Q: The target is a bacterial SCP2 domain-containing protein.

Target sequence: MAKLDVFSEAWCRAWEDKVKASKDFAVYNKGWQGDIGCVMLKDPAANVAEDQYLYLDFEDGVVNGIRMVDKETAENSKFVISGPYVRWKQVANRELDAVKGMMQGKLKLKGNLPYVVKYLKGVQESIRCLTEVDSKFPDD

Starting minibinder: GIIVYLDKNDPDFPQKHFEALLKAAEEILKSPNGEDIEVEFYFNDDEAVKLSPEQVALALDLYASSQ

A: All structures and binding outcomes here are computed predictions, not measurements.

Q: What does K30E do in the binder's first helix?

A: It ranks about level with the start and is not kept. Neither lysine nor glutamate makes lasting contact with the target, which may be why reversing the charge matters little.

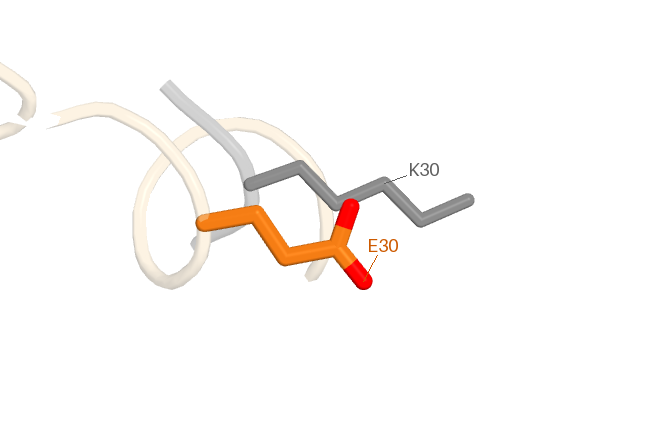
K30E, with the old side chain gray and the new one orange; target residues, blue in close-ups, are too distant to appear. In every panel, a dashed line is a polar contact in that particular model; some don't hold up in repeat predictions, and the text doesn't count them.

Q: And K50I, in the third strand?

A: This is a better predicted binder and becomes the best design so far. Both residues hydrogen-bond to target K118 through the backbone, so contacts don't explain the gain. Removing a positive charge near that lysine may help, as may isoleucine's preference for strands.

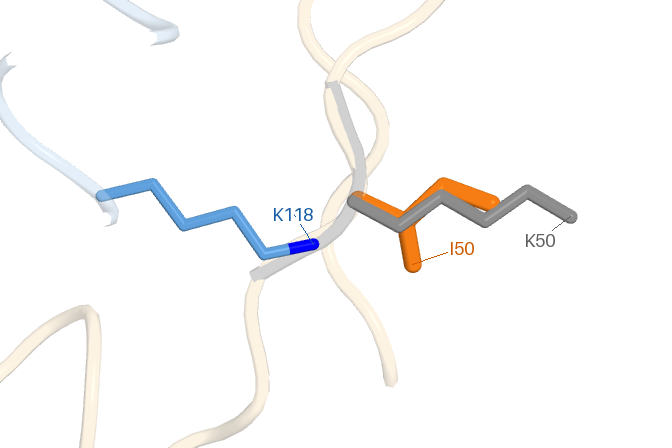
K50I beside target K118.

Q: With I50 in place, what about F43Y in the second strand?

A: It ranks lower, so F43 stays. Either ring rests against target N112 and P114, and binder P14 gains contact with target M103. Nothing there explains the drop, though the added hydroxyl may be awkward to accommodate.

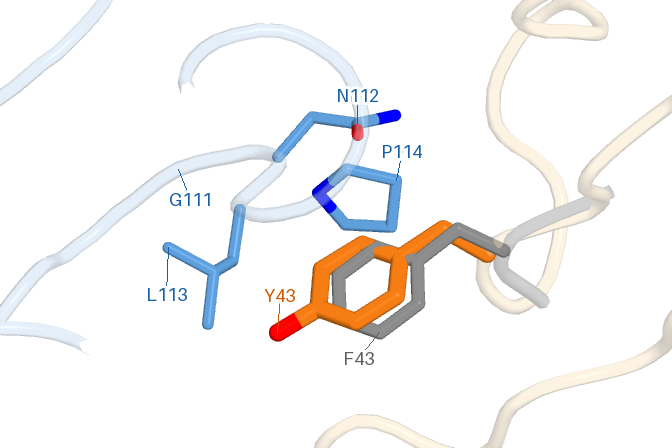
F43Y with target G111, N112, L113 and P114.

Q: How does H17F fare in the first helix?

A: It is expected to enhance affinity and is carried forward. Histidine touches target P114 and V117; phenylalanine also reaches L113, and its nonpolar ring probably suits this hydrophobic patch better. Other contacts shift: binder F41 meets target P114, for instance, while binder L62 loses target M103.

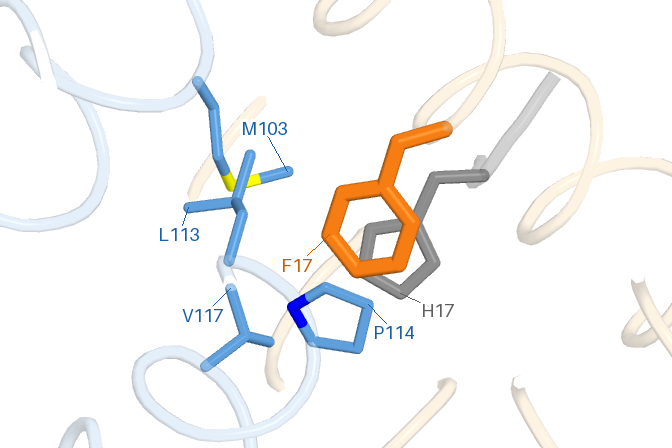
H17F among target M103, L113, P114 and V117.

Q: What about F41M/A59H, in the second strand and second helix?

A: The pair ranks far below the best design so far and is dropped. Beforehand, binder F41 lies against target P114, and binder A59 grazes target M103, V117 and L120. The variant cannot be placed reliably, so its contacts are unknown. Losing the ring or crowding a hydrophobic spot with histidine could be responsible.

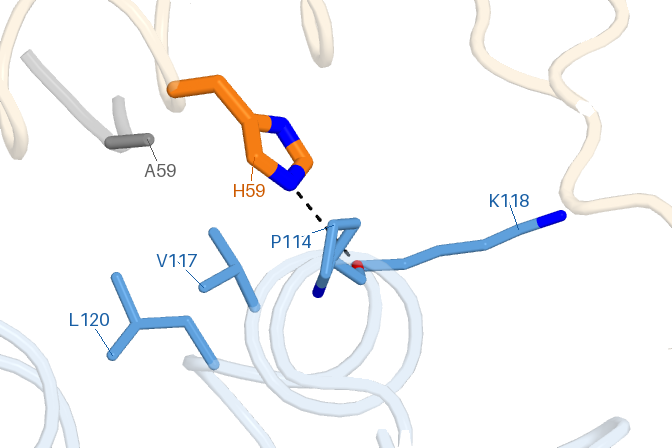
A59H with target P114, V117, K118 and L120.

Q: And L51F, in the third strand?

A: It is predicted to be harmless but no improvement, so L51 stays. Leucine contacts target K118, and phenylalanine adds P114 and V117. Touching more of the target does not necessarily improve a design.

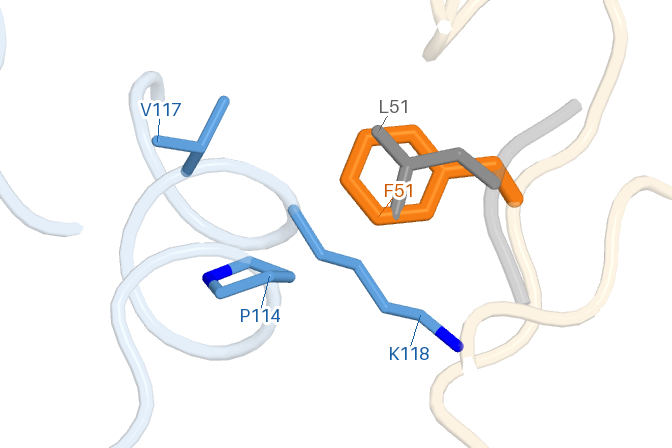
L51F beside target P114, V117 and K118.

Q: What happens with L62F in the second helix?

A: It is a much poorer predicted binder and is set aside. Leucine sits against target D97, V99 and K100; phenylalanine trades V99 for L120 and Q124. Hydrogen bonds from binder D46 to target N112 and binder S65 to target K100 disappear, suggesting that the bulkier ring disturbs the fit.

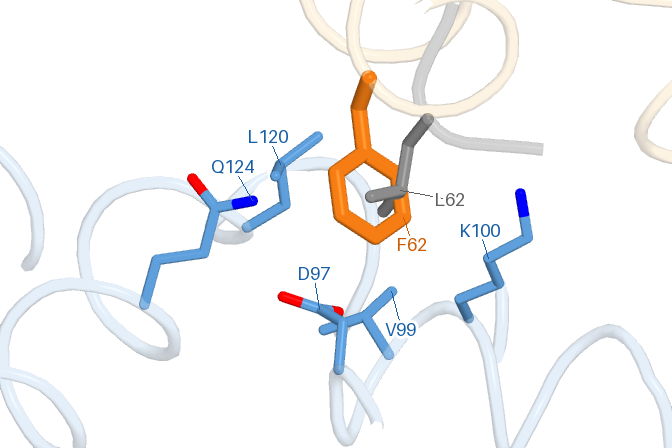
L62F with target D97, V99, K100, L120 and Q124.

Q: How about L6V/L51E, in the first and third strands?

A: This variant underperforms badly in silico and is discarded. The original leucines touch target P114 and K118, respectively, but no dependable arrangement emerges for their replacements. Valine's shorter reach or glutamate's charge might disrupt nonpolar packing; their effects cannot be separated.

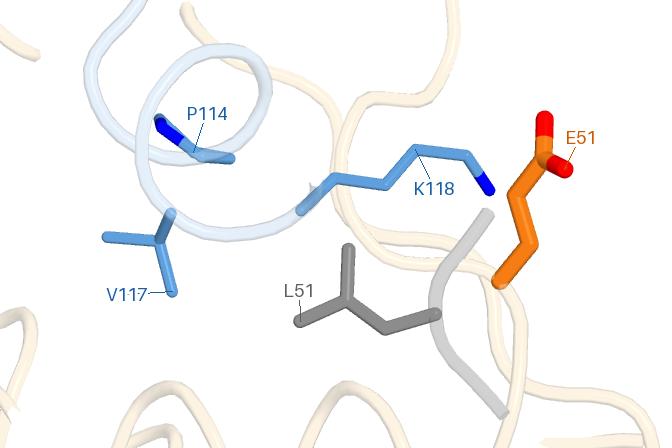
L51E laid onto the earlier design's pose, with target P114, V117 and K118.

Q: What comes of K23E/Q55E, in the first and second helices?

A: The pair ranks higher, giving a new best design so far. Binder Q55 only brushes target K118, whereas E55 forms a salt bridge with it. Binder Q67 also gains a backbone hydrogen bond to target K100. Binder position 23 has no persistent contact either way, so the charge pairing is a plausible cause, although neither substitution is tested alone.

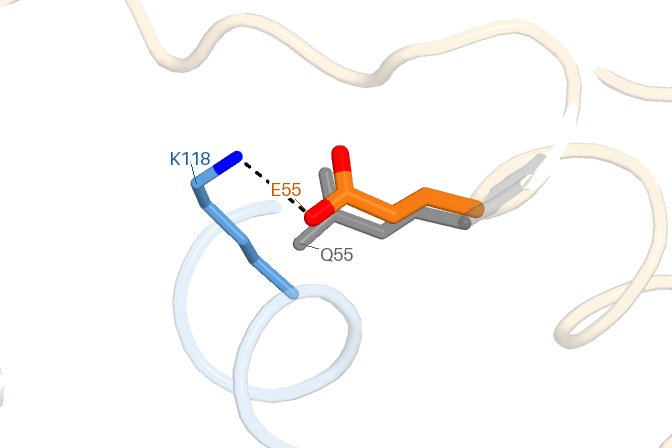
Q55E beside target K118.

Q: What does L62F do on this new background?

A: It is expected to reduce affinity sharply, and leucine stays. The ring keeps target D97 and K100 but exchanges V99 for Q124. No hydrogen bonds are lost elsewhere this time, so such losses cannot be the whole explanation.

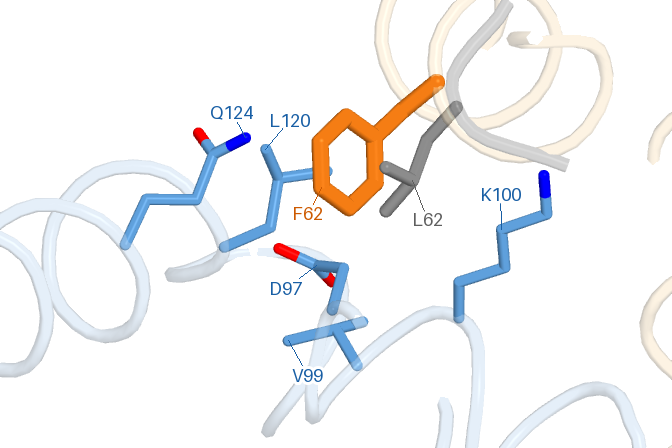
L62F amid target D97, V99, K100, L120 and Q124.

Q: And L58Y/L62F, both in the second helix?

A: Together they rank far lower and are not kept. Binder L58 skims target L120 and K121, while tyrosine packs against both and hydrogen-bonds to target Q124. Binder F62 again loses target V99. Given its effect alone, L62F could account for much of the drop.

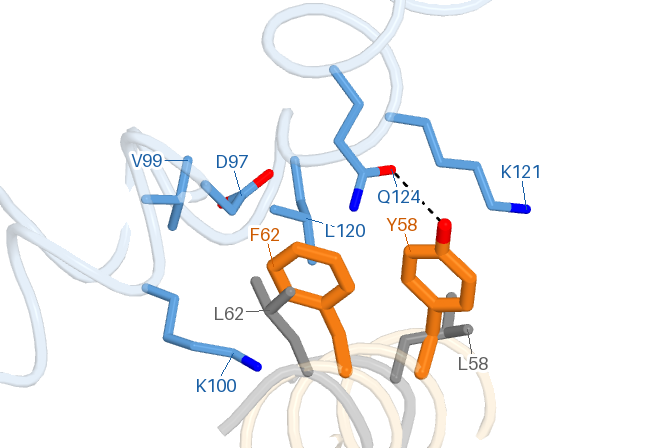
L58Y/L62F with target D97, V99, K100, L120, K121 and Q124.

Q: What about I37L/L62F, which includes a loop substitution?

A: It is predicted to be very harmful and is dropped. Binder position 37 makes no stable target contact with either side chain. Binder F62 packs against target L120 and Q124 in place of leucine's partners, though its backbone hydrogen-bonds to target K100. Binder D46 and Q67 lose their hydrogen bonds to the target.

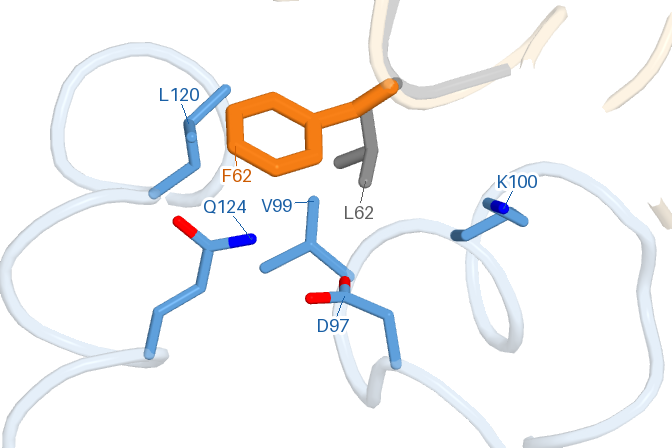
L62F near target D97, V99, K100, L120 and Q124.

Q: How does S66L fare, in the binder's tail?

A: It is a poorer predicted binder, so serine stays. Both residues make only glancing contact with target K100, leaving the result unexplained. A small polar side chain may simply suit this loop better.

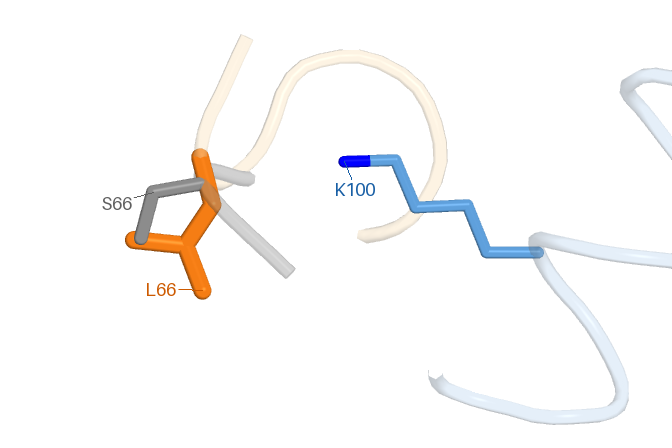
S66L beside target K100.

Q: And the combination L62F/S66L?

A: It ranks far below the best design so far, and neither is retained. Binder L66 now lies against target K100 and Q104, while binder F62 keeps leucine's partners and adds target L120. However, binder D46 and S65 lose their hydrogen bonds to the target, again suggesting a disturbed fit.

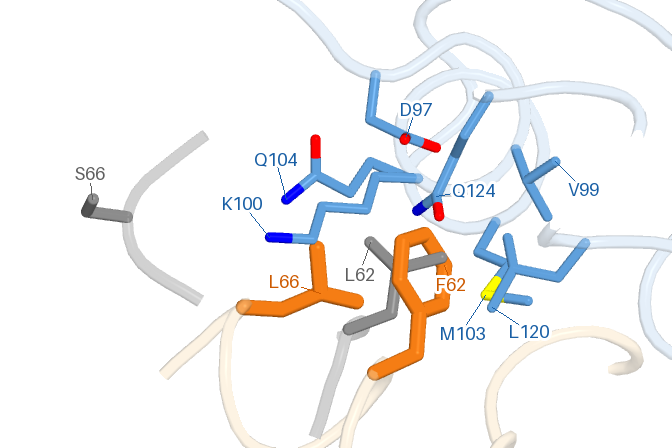
L62F/S66L with target D97, V99, K100, M103, Q104, L120 and Q124.

Q: What does L58Y do alone?

A: It underperforms in silico and is left out. Tyrosine again turns leucine's light touch on target L120 and K121 into packing and hydrogen-bonds to Q124, but binder V49 loses target K118. The larger ring may cost more in overall fit than it gains locally.

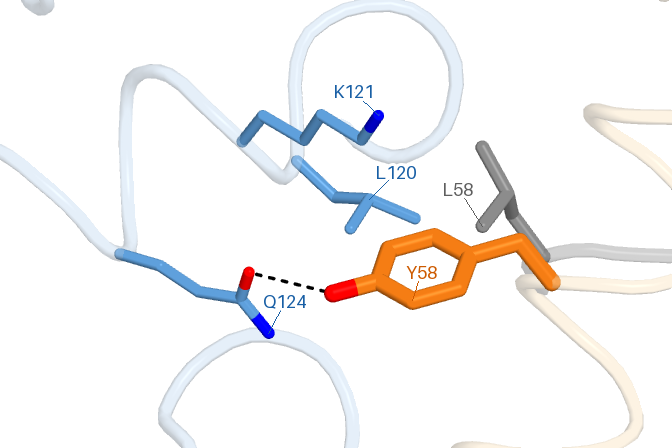
L58Y with target L120, K121 and Q124.

Q: And P14V/L62F, which alters both helices?

A: This is a far poorer predicted binder and is not adopted. Valine touches target M103 just as proline does. Binder F62 adds target M103 and L120 to leucine's partners, but binder L6, F17 and F43 lose target P114, L113 and G111, respectively. L62F is the likelier cause, since P14V is never tested alone and L62F fares badly by itself.

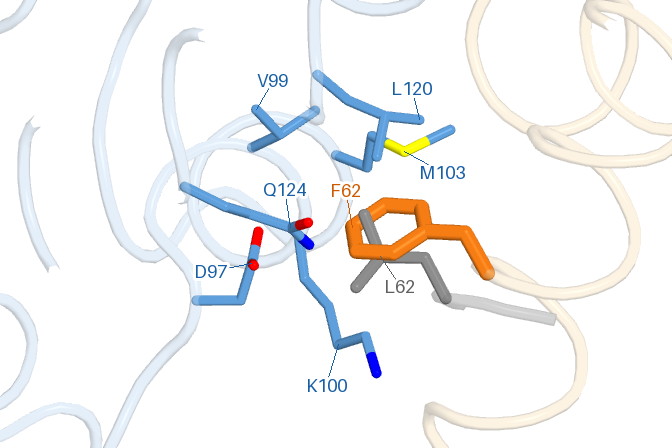
L62F with target D97, V99, K100, M103, L120 and Q124.

Q: Which design is best overall?

A: The one carrying H17F/K23E/K50I/Q55E, which ranks far above the start and has a confidently predicted interface.

Its sequence: GIIVYLDKNDPDFPQKFFEALLEAAEEILKSPNGEDIEVEFYFNDDEAVILSPEEVALALDLYASSQ

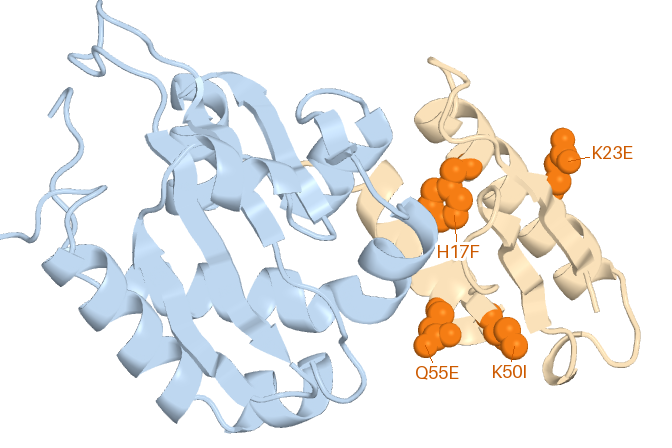
The final complex, with the target pale blue, the binder pale orange and the side chains of H17F/K23E/K50I/Q55E as orange spheres.

Q: What does this target want from a binder?

A: The predictions favor nonpolar cover for target M103, L113, P114 and V117, with phenylalanine at binder position 17, supported by binder L6, F13, P14, F41, V49 and Y63. Around target K118, they favor binder I50 with its backbone hydrogen bond, a hydrophobic residue at 51, and probably a salt-bridging glutamate at 55. Binder F43 and D46 engage target N112, while binder S65 and Q67 make backbone hydrogen bonds to target K100.

At binder position 62, facing target D97, V99 and K100, they favor leucine: every variant with phenylalanine there ranks far lower, probably because the ring fits poorly. They also disfavor tyrosine at binder positions 43 and 58, leucine at 66, and the pairs F41M/A59H and L6V/L51E.